# Editing an antibody Fv against nucleoside 2-deoxyribosyltransferase

The target is nucleoside 2-deoxyribosyltransferase from a Prolixibacteraceae bacterium.

Target sequence: MKIYISGKITGLKPEQFMPVFEKAESLLREAGYTNIVNPTKLGIHTGEDWSRAMAICMPELETCDAIYMLDNWRESFGARHELHRAMHRRIRIMFGPEDIN

Starting template, an antibody Fv with heavy chain (H:) and light chain (L:), each numbered sequentially from its first residue: VH: QVQLVQSGSEVKKPGASVKVSCKASGYTSKAIAISWVRQAPGQGLEWMGWIFPLFGETKYGNNLQGRVTVTTDTSTATAYMEVRSLTSDDTAVYYCAREDFTTPSGSEDVWGQGTLVTVSS VL: DVVMTQSPLSLPVTLGQPASISCRSSQSLRDSNGITYLNWFQQRPGQSPRRLIYKLSNRDSGVPDRFSGSGSGTTFTLKISRVEAEDVGIYYCMQNHYSPETFGQGTKVEIK

This is the structural model for those sequences.
Amino acid sequence: MKIYISGKITGLKPEQFMPVFEKAESLLREAGYTNIVNPTKLGIHTGEDWSRAMAICMPELETCDAIYMLDNWRESFGARHELHRAMHRRIRIMFGPEDIN
Amino acid sequence: QVQLVQSGSEVKKPGASVKVSCKASGYTSKAIAISWVRQAPGQGLEWMGWIFPLFGETKYGNNLQGRVTVTTDTSTATAYMEVRSLTSDDTAVYYCAREDFTTPSGSEDVWGQGTLVTVSS
Amino acid sequence: DVVMTQSPLSLPVTLGQPASISCRSSQSLRDSNGITYLNWFQQRPGQSPRRLIYKLSNRDSGVPDRFSGSGSGTTFTLKISRVEAEDVGIYYCMQNHYSPETFGQGTKVEIK
Repeated sequence: MKIYISGKITGLKPEQFMPVFEKAESLLREAGYTNIVNPTKLGIHTGEDWSRAMAICMPELETCDAIYMLDNWRESFGARHELHRAMHRRIRIMFGPEDIN
Repeated sequence: QVQLVQSGSEVKKPGASVKVSCKASGYTSKAIAISWVRQAPGQGLEWMGWIFPLFGETKYGNNLQGRVTVTTDTSTATAYMEVRSLTSDDTAVYYCAREDFTTPSGSEDVWGQGTLVTVSS
Repeated sequence: DVVMTQSPLSLPVTLGQPASISCRSSQSLRDSNGITYLNWFQQRPGQSPRRLIYKLSNRDSGVPDRFSGSGSGTTFTLKISRVEAEDVGIYYCMQNHYSPETFGQGTKVEIK
């Protein structure tokens, strides 16, 4: 099962978003998932525009079986766009730790 | 367990409108699609449209575009489907269906009991 | 609109025997990632429809394993390995790759 982590990166500094994504990845690994796409590990820089970030992330999402939404997803245009695409692709959606299993 | 309960049968005259409700009892997640499907007597299923309430996004069947409106009321967990300018060809059982994308299986499908709408002169 | 064509339209079956229903789409239902958006529904007499299969071959929760779906991008099959009395009803294929979503005309399964 391949899981994509979705949340706010644009407009935040690495010390603000990296711990949140790493915590989510750790939770998923503790639950037994091994195939995790963490966008912070795809070479996306904080100065990169939204269109370029989506061009890197969207193909990864479209090959996933599930999307894990970080709590800040509502504040992120990118995360909202990823969630919208996931629903159209009938990808499983996890809104927090309670949805992991 | 989620159940979808639809409003009761209706008899309408040509040119009128009908609004069918579909209320979810039980748990309702944020990421759902609500679809409307109708079945004329002795006929097959016809997809009418759907709504993603989280985004307020709707899509409609090409034959029905312009006459059909789908809405939701999140506070009451109720979806609505309105068909305007009714003709006898709109006589059918109207079903709502809900797809939930947050389940462990990744998708789950639940249907309402159906609402008979009869259009007669 | 994508046209979905089922055959046969009427299928008399014998209890305990296999049954097979075909469906064909006017366009490929496969996306660029190899996912095929073909679904199968069952409508028992006097009941609402129920989804059996989604994304070509995935059984919905609570669907018996005697039901299986397979196919290509345009040609699809629903198989019932051992027909039971409760399998009587009308079966529909449906595509949700293109808008509008479209159904086949249905296959009525009856016990001989």

Every structure here is computed, and every effect comes from comparing how a structure prediction model rates the interface with and without an edit; nothing was measured.

## Trial 1: H:Ile32 to Leu and H:Phe55 to Ile

What is modeled in this case is H:Ile32 to Leu together with H:Phe55 to Ile, and the pair appears to impair binding to the target. The template stays as it was.

H:Ile32, in CDR-H1, only grazes the target's Met87, and leucine there makes no steady contact. H:Phe55, in CDR-H2, has more to lose. Its ring packs against Leu83, His84 and Met87 on a helix of the target, whereas isoleucine reaches Trp73 and His84 instead. Nearby, H:Trp50 picks up Met87 and H:Leu54 picks up Phe95, but this does not make up the difference. A likely reason is that isoleucine is smaller and lacks the aromatic ring, though the two edits came together and neither can be blamed alone.

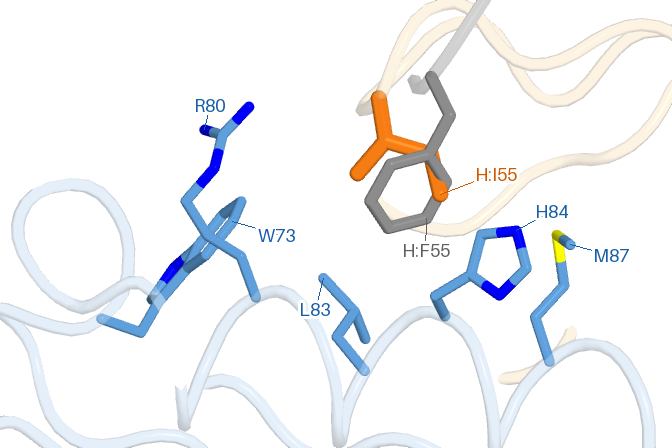
Close-up of H:Phe55 to Ile, with the old side chain in gray, the new one in orange and the target's Trp73, Arg80, Leu83, His84 and Met87 in blue. Throughout, dashed lines are the polar contacts of just the one model drawn; the text counts only contacts that most of the models share.

## Trial 2: H:Ala33 to Leu

With H:Ala33 to Leu introduced, the predicted affinity of the binder for the target rises. The edit is carried forward, so the template now has H:Leu33.

This CDR-H1 residue has no steady contact as alanine. As leucine it lightly touches the target's Arg90. In the same model, the backbone of H:Pro104, in CDR-H3, gains a hydrogen bond to Arg92. The larger hydrophobic side chain may simply fill space that alanine leaves open, but the direct contact is thin and explains the gain only in part.

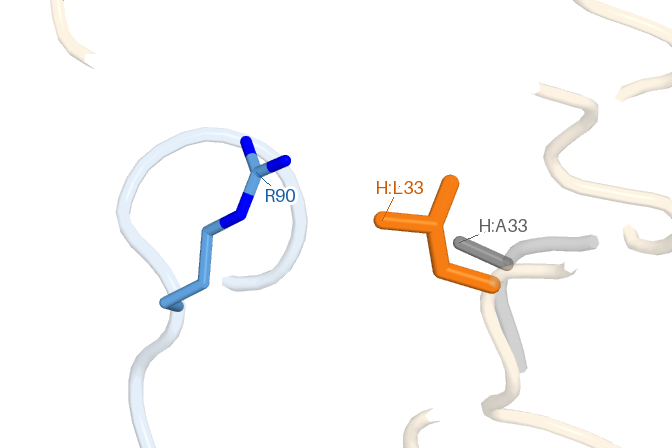
Close-up of H:Ala33 to Leu beside the target's Arg90.

## Trial 3: H:Ala31 to Pro and H:Gly106 to Ser

H:Ala31 to Pro with H:Gly106 to Ser is predicted to be unfavorable for binding. The template is kept.

H:Ala31, in CDR-H1, packs on the target's Met87, Ile93 and Phe95, and proline keeps all three contacts. In CDR-H3, serine at 106 packs on Arg92, which glycine only brushes. The losses are elsewhere: H:Thr102 lets go of Ile93, and the backbone hydrogen bond from H:Pro104 to Arg92 disappears. Proline restricts the backbone, which may disturb the loop, but the pair cannot be separated here.

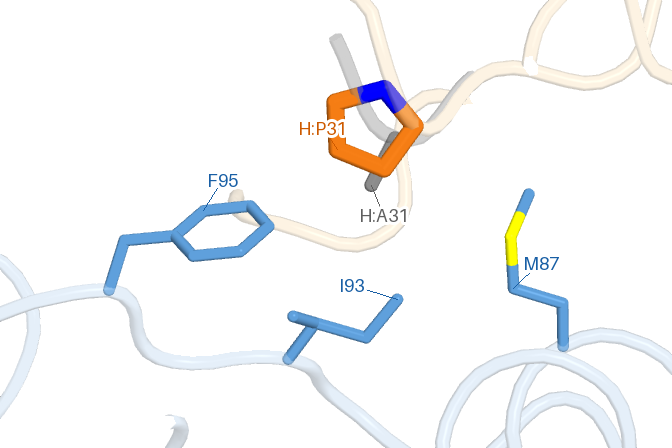
Close-up of H:Ala31 to Pro, with the target's Met87, Ile93 and Phe95.

## Trial 4: H:Phe52 to Leu and H:Thr103 to Pro

Consider H:Phe52 to Leu alongside H:Thr103 to Pro. The predicted call is that they do nothing to binding, so the template does not change.

H:Phe52, in CDR-H2, packs on the target's Met87 and His88; leucine keeps Met87 and gives up His88. In CDR-H3, the backbone of H:Thr103 hydrogen-bonds to Arg92, while proline merely grazes that residue. H:Ala31 also loses Met87, and H:Pro104 loses its backbone bond to Arg92. The result holds despite these losses, perhaps because leucine is still hydrophobic enough to suit Met87.

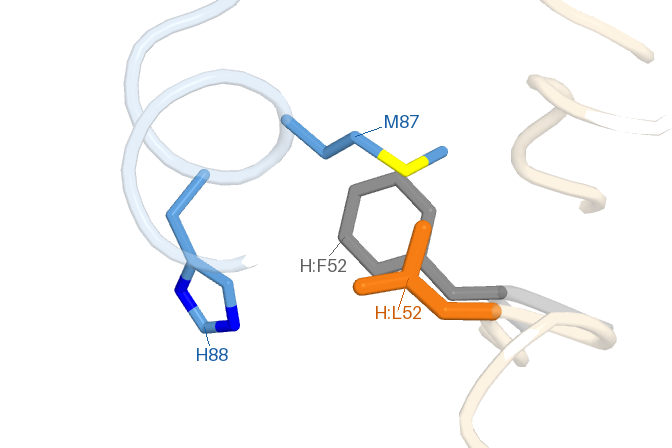
Close-up of H:Phe52 to Leu, with the target's Met87 and His88.

## Trial 5: H:Thr102 to Val and L:Asn96 to Val

What is modeled in this case is H:Thr102 to Val plus L:Asn96 to Val, and the pair appears to leave binding to the target unaffected. The template stands.

H:Thr102, in CDR-H3, packs on the target's Ile93 and Phe95. Valine keeps Phe95 and trades Ile93 for Asp99. L:Asn96, in CDR-L3, lightly touches Arg90, and so does valine. H:Glu57 additionally packs on His88. Threonine and valine are close in size, which may be why the swap at 102 disturbs so little.

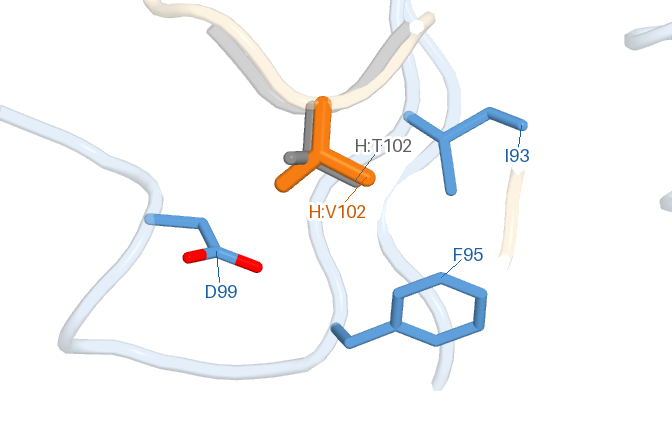
Close-up of H:Thr102 to Val, with the target's Ile93, Phe95 and Asp99.

## Trial 6: H:Thr103 to Ile

With H:Thr103 to Ile introduced, the predicted affinity of the binder for the target holds steady. The template is unchanged.

The contact itself does change. The backbone of H:Thr103 hydrogen-bonds to the target's Arg92, and with isoleucine only a light touch remains. This single edit suggests that the bond is dispensable, probably because other contacts hold the loop's neighborhood together.

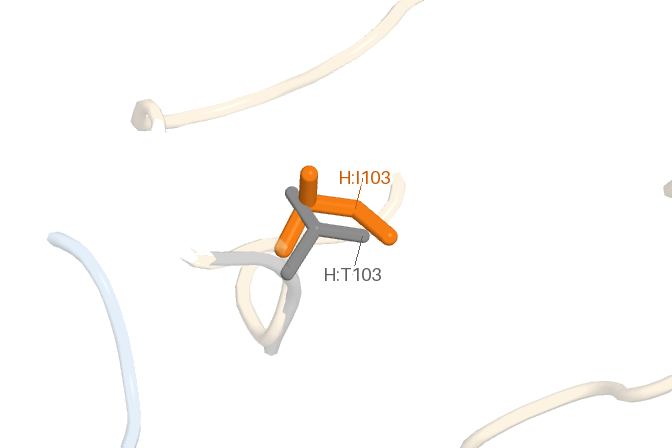
Close-up of H:Thr103 to Ile, where no target residue is close enough to be drawn.

## Trial 7: H:Phe55 to Ser and H:Glu57 to Ala

H:Phe55 to Ser with H:Glu57 to Ala is predicted to be strongly unfavorable for binding. The template is retained.

Both residues sit in CDR-H2. Serine at 55 keeps only His84 of the three target residues that phenylalanine covers, losing Leu83 and Met87. H:Glu57 hydrogen-bonds to His84 and His88, and alanine just grazes His84. Some neighbors shift to compensate: H:Trp50 reaches Met87, H:Phe52 reaches Leu83 and H:Leu54 reaches Phe95. Others let go, with H:Ala31 leaving Met87, H:Phe52 leaving His88 and H:Thr102 leaving Ile93. The pair removes an aromatic ring and a charged, hydrogen-bonding group at once, so the large drop cannot be divided between them.

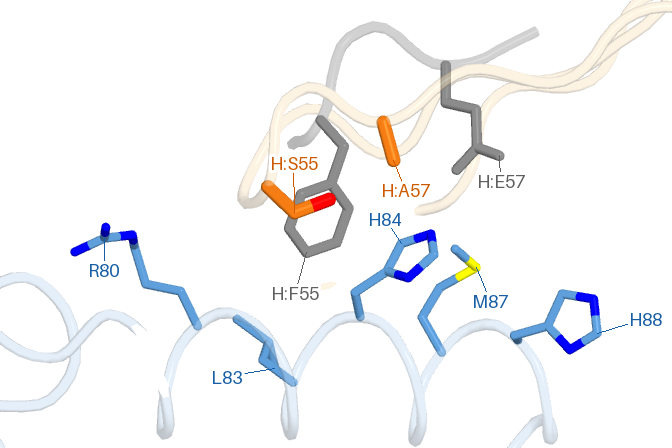
Close-up of H:Phe55 to Ser and H:Glu57 to Ala, with the target's Arg80, Leu83, His84, Met87 and His88.

## Trial 8: H:Glu57 to Leu

Next is H:Glu57 to Leu on its own. The predicted call is a large reduction in binding, and the template keeps its glutamate.

In the template, this CDR-H2 side chain hydrogen-bonds to the target's His84 and His88. The model does not place the leucine with confidence, so its contacts cannot be read. The chemistry offers a reason: leucine has no polar group with which to replace those hydrogen bonds. Because nothing else was edited, this result belongs to position 57 alone.

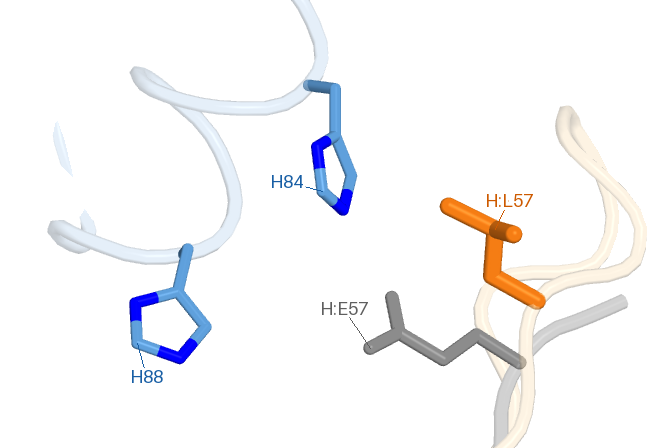
Close-up of H:Glu57 to Leu, with the target's His84 and His88.

## Trial 9: L:His97 to Tyr

What is modeled in this case is L:His97 to Tyr, and it appears to leave binding to the target unaffected. The template remains the same.

The histidine, in CDR-L3, has no steady contact with the target, and the tyrosine does little more than brush Arg89. A position so loosely engaged probably has little influence in either form.

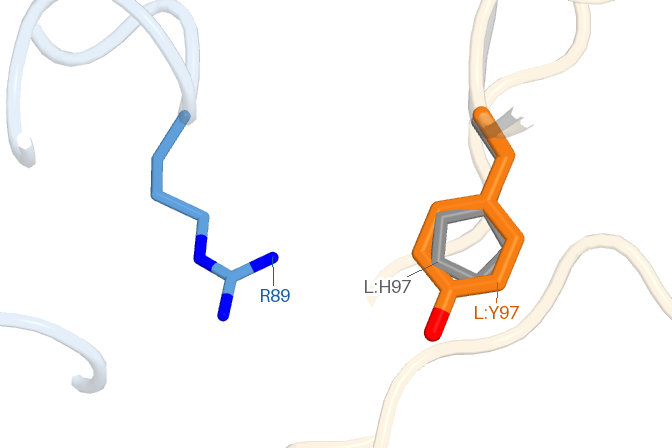
Close-up of L:His97 to Tyr, with the target's Arg89.

## Trial 10: H:Leu33 to Tyr

With H:Leu33 to Tyr introduced, the predicted affinity of the binder for the target falls. The template keeps H:Leu33.

The contacts alone might suggest otherwise. Tyrosine packs on the target's Arg90, which leucine only touches. H:Glu57 now packs on His84, and the side chain of L:Asn33 hydrogen-bonds to the backbone of Glu62. Against this, H:Pro104 loses its backbone hydrogen bond to Arg92. Tyrosine may be too large for the site, but the listed contacts do not settle the matter.

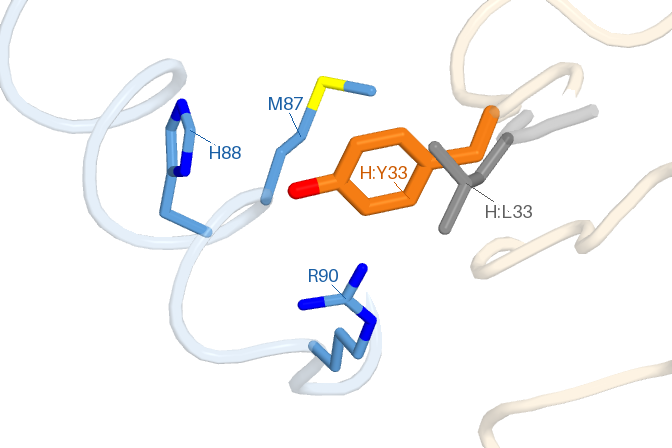
Close-up of H:Leu33 to Tyr, with the target's Met87, His88 and Arg90.

## Trial 11: H:Gly106 to Phe

H:Gly106 to Phe is predicted to be neutral for binding. The template carries on with glycine.

In CDR-H3, glycine barely meets the target's Arg92, while phenylalanine packs on Arg90, Ile91 and Arg92. That is a clear gain in contact with no predicted gain in binding. Holding a large side chain in place where there was none may cost as much as the new contacts return.

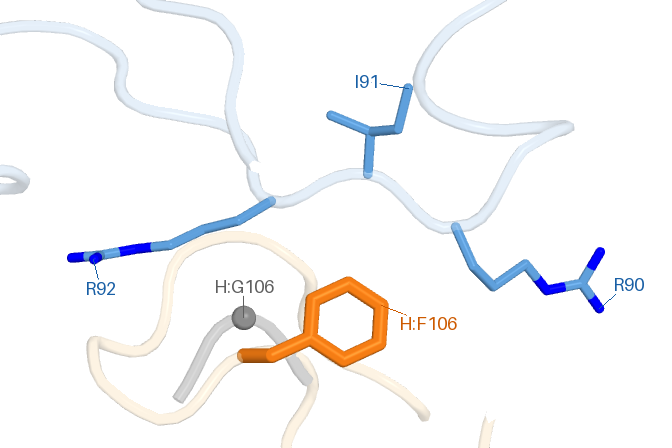
Close-up of H:Gly106 to Phe, with the target's Arg90, Ile91 and Arg92.

## Trial 12: H:Ala31 to Leu

Now take H:Ala31 to Leu. The predicted call is that it greatly reduces binding, and the template keeps alanine.

Leucine still packs on the target's Met87 and Phe95 but loses Ile93. One lost contact seems a small cause for so large an effect. The added bulk is the likelier reason, since alanine already sits against the target and leaves little room for growth.

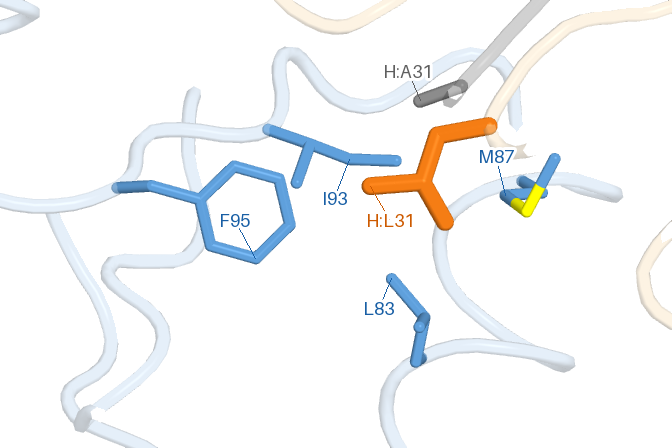
Close-up of H:Ala31 to Leu, with the target's Leu83, Met87, Ile93 and Phe95.

## Trial 13: H:Phe101 to Ile

What is modeled in this case is H:Phe101 to Ile, and it appears to impair binding to the target severely. The template is not altered.

H:Phe101, in CDR-H3, packs on the target's Met87, Arg90 and Ile93, and its backbone hydrogen-bonds to the backbone of Ile93. The isoleucine is not placed with confidence, so what replaces these contacts is unknown. Isoleucine is smaller and not aromatic, and probably cannot cover the same three residues.

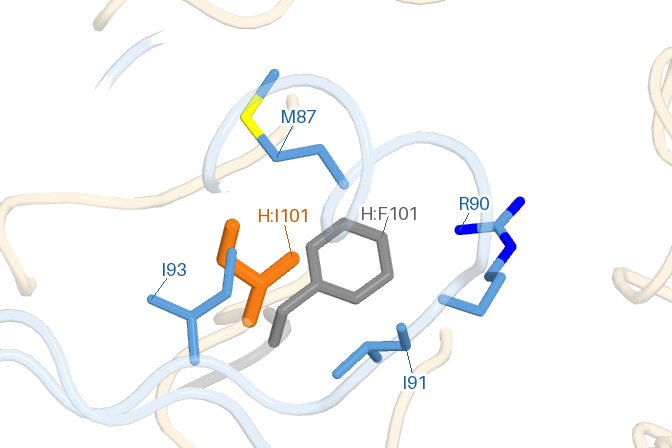
Close-up of H:Phe101 to Ile, with the target's Met87, Arg90, Ile91 and Ile93.

## Trial 14: H:Glu57 to Asp and L:Glu101 to Ser

With H:Glu57 to Asp and L:Glu101 to Ser introduced, the predicted affinity of the binder for the target falls far. The template keeps both glutamates.

Aspartate retains the charge at 57 and still hydrogen-bonds to the target's His84, but it loses His88, plausibly because its side chain is shorter. In CDR-L3, L:Glu101 forms a salt bridge with Arg90, and serine, which is uncharged, makes no steady contact. H:Thr102 also loses Ile93. How much each edit contributes remains open.

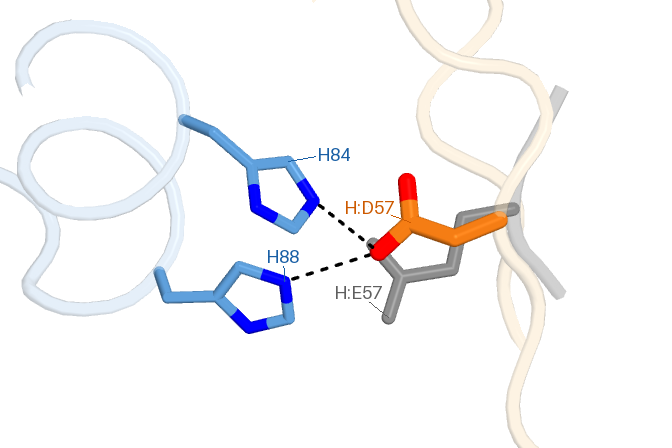
Close-up of H:Glu57 to Asp, with the target's His84 and His88.

## Trial 15: H:Lys30 to Arg and H:Pro104 to Leu

H:Lys30 to Arg with H:Pro104 to Leu is predicted to be unfavorable for binding. The template holds.

H:Lys30, in CDR-H1, sits near the target's Arg74, a like charge. Arginine is also positive and packs on Phe95. H:Pro104 has its backbone bond to Arg92 and packs on Asn101; leucine packs on Met1 and Arg92 instead. Several contacts appear, including backbone hydrogen bonds from H:Thr102 to Arg92 and from L:Asn96 to Arg90, and packing of L:Tyr37 on Arg90. Others vanish: H:Ala31 to Met87, H:Phe52 to His88 and H:Thr102 to Ile93. With gains and losses this mixed, the contacts do not explain the result.

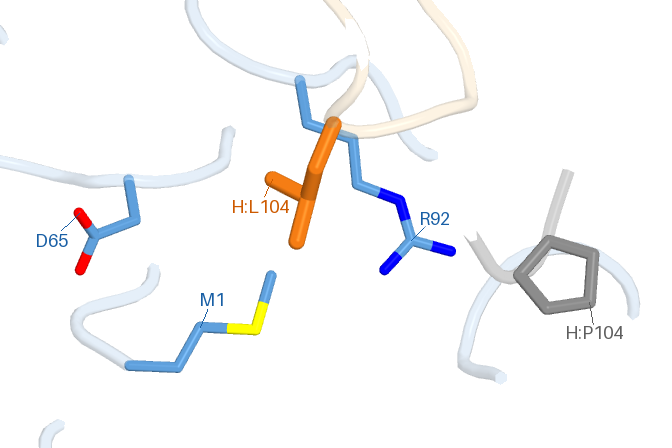
Close-up of H:Pro104 to Leu, with the old binder laid onto the new pose and the target's Met1, Asp65 and Arg92 shown.

## Trial 16: H:Phe52 to Leu and L:Tyr37 to Phe

Here H:Phe52 to Leu returns, now with L:Tyr37 to Phe. The predicted call is that the pair enhances binding. Both edits are carried forward into the template.

As before, leucine at 52 keeps the target's Met87 and drops His88. In CDR-L1, L:Tyr37 only skims Arg89, while phenylalanine packs on it. H:Glu57 also adds packing on His84. There are losses too: H:Thr102 leaves Ile93, and H:Pro104 gives up both its backbone bond to Arg92 and its packing on Asn101. An aromatic ring beside a positively charged arginine is generally favorable, which may help, but the gain belongs to the pair.

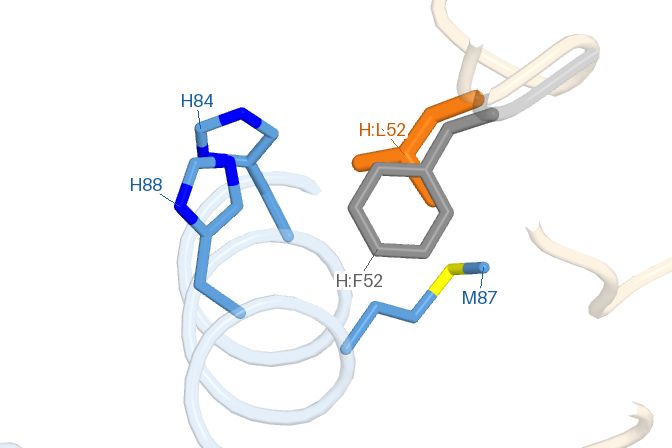
Close-up of H:Phe52 to Leu, with the target's His84, Met87 and His88.

## Trial 17: L:Lys55 to Met

What is modeled in this case is L:Lys55 to Met, and it appears to impair binding to the target by a large margin. The template keeps its lysine.

The lysine side chain, in CDR-L2, hydrogen-bonds to the backbone of the target's Arg89 and Arg90 and packs on Arg90. The methionine is not confidently placed. It is similar in length but has no charge and is a poor hydrogen-bonding partner, which probably explains the loss.

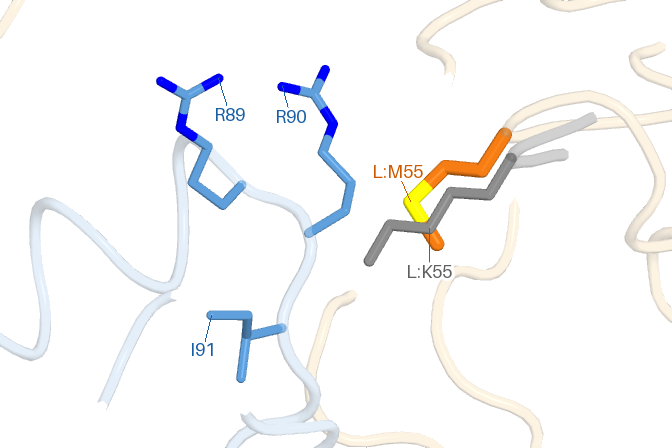
Close-up of L:Lys55 to Met, with the target's Arg89, Arg90 and Ile91.

## The final design

The best design overall is the template from trial 16, with H:Ala33 to Leu, H:Phe52 to Leu and L:Tyr37 to Phe. It is predicted to bind far better than the starting antibody.

Final design: VH: QVQLVQSGSEVKKPGASVKVSCKASGYTSKAILISWVRQAPGQGLEWMGWILPLFGETKYGNNLQGRVTVTTDTSTATAYMEVRSLTSDDTAVYYCAREDFTTPSGSEDVWGQGTLVTVSS VL: DVVMTQSPLSLPVTLGQPASISCRSSQSLRDSNGITFLNWFQQRPGQSPRRLIYKLSNRDSGVPDRFSGSGSGTTFTLKISRVEAEDVGIYYCMQNHYSPETFGQGTKVEIK

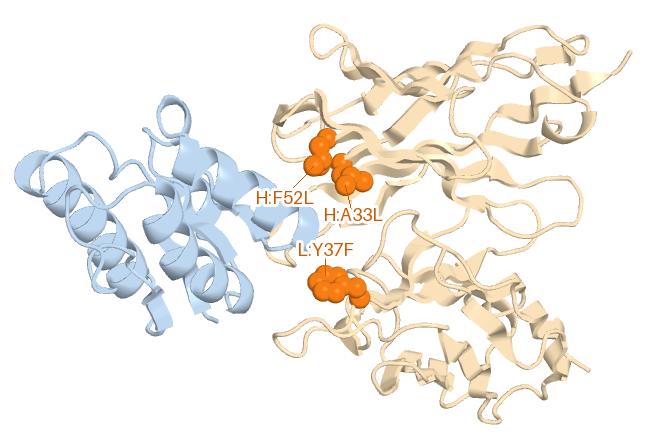
The whole final complex, with the target in pale blue, the binder in pale orange and the side chains that differ from the start as orange spheres.

## What this target wants from a binder

The predictions favor a glutamate at H:57, facing the target's His84 and His88. Leucine alone costs a great deal there, and alanine and aspartate each appear in a pair that falls just as clearly.

They favor aromatic rings at H:101 and H:55 against the helix around Met87. The case for H:Phe101 rests on a single edit; that for H:Phe55 rests on pairs and is less certain. H:31 should stay small: leucine is heavily penalized, and proline does poorly in a pair. H:33 favors leucine over both alanine and tyrosine.

The target's Arg89 and Arg90 call for complementary partners. L:Lys55 suits their backbone despite its positive charge, and methionine does not replace it. L:Glu101 pairs with Arg90, though it was only edited alongside H:57. H:Glu99 and L:Asp31 form salt bridges with Arg90 and Arg89 and were never tested. Leucine at H:52 and phenylalanine at L:37 are favored together, with their separate shares unknown.

H:103, H:106 and L:97 look tolerant, since single edits there change little. The main things to avoid are removing polar groups that meet the histidines or the arginine backbone, shrinking the key rings, and adding bulk at H:31. Nor should more contact be taken for better binding: tyrosine at H:33 and phenylalanine at H:106 both touch more of the target, and neither is predicted to help.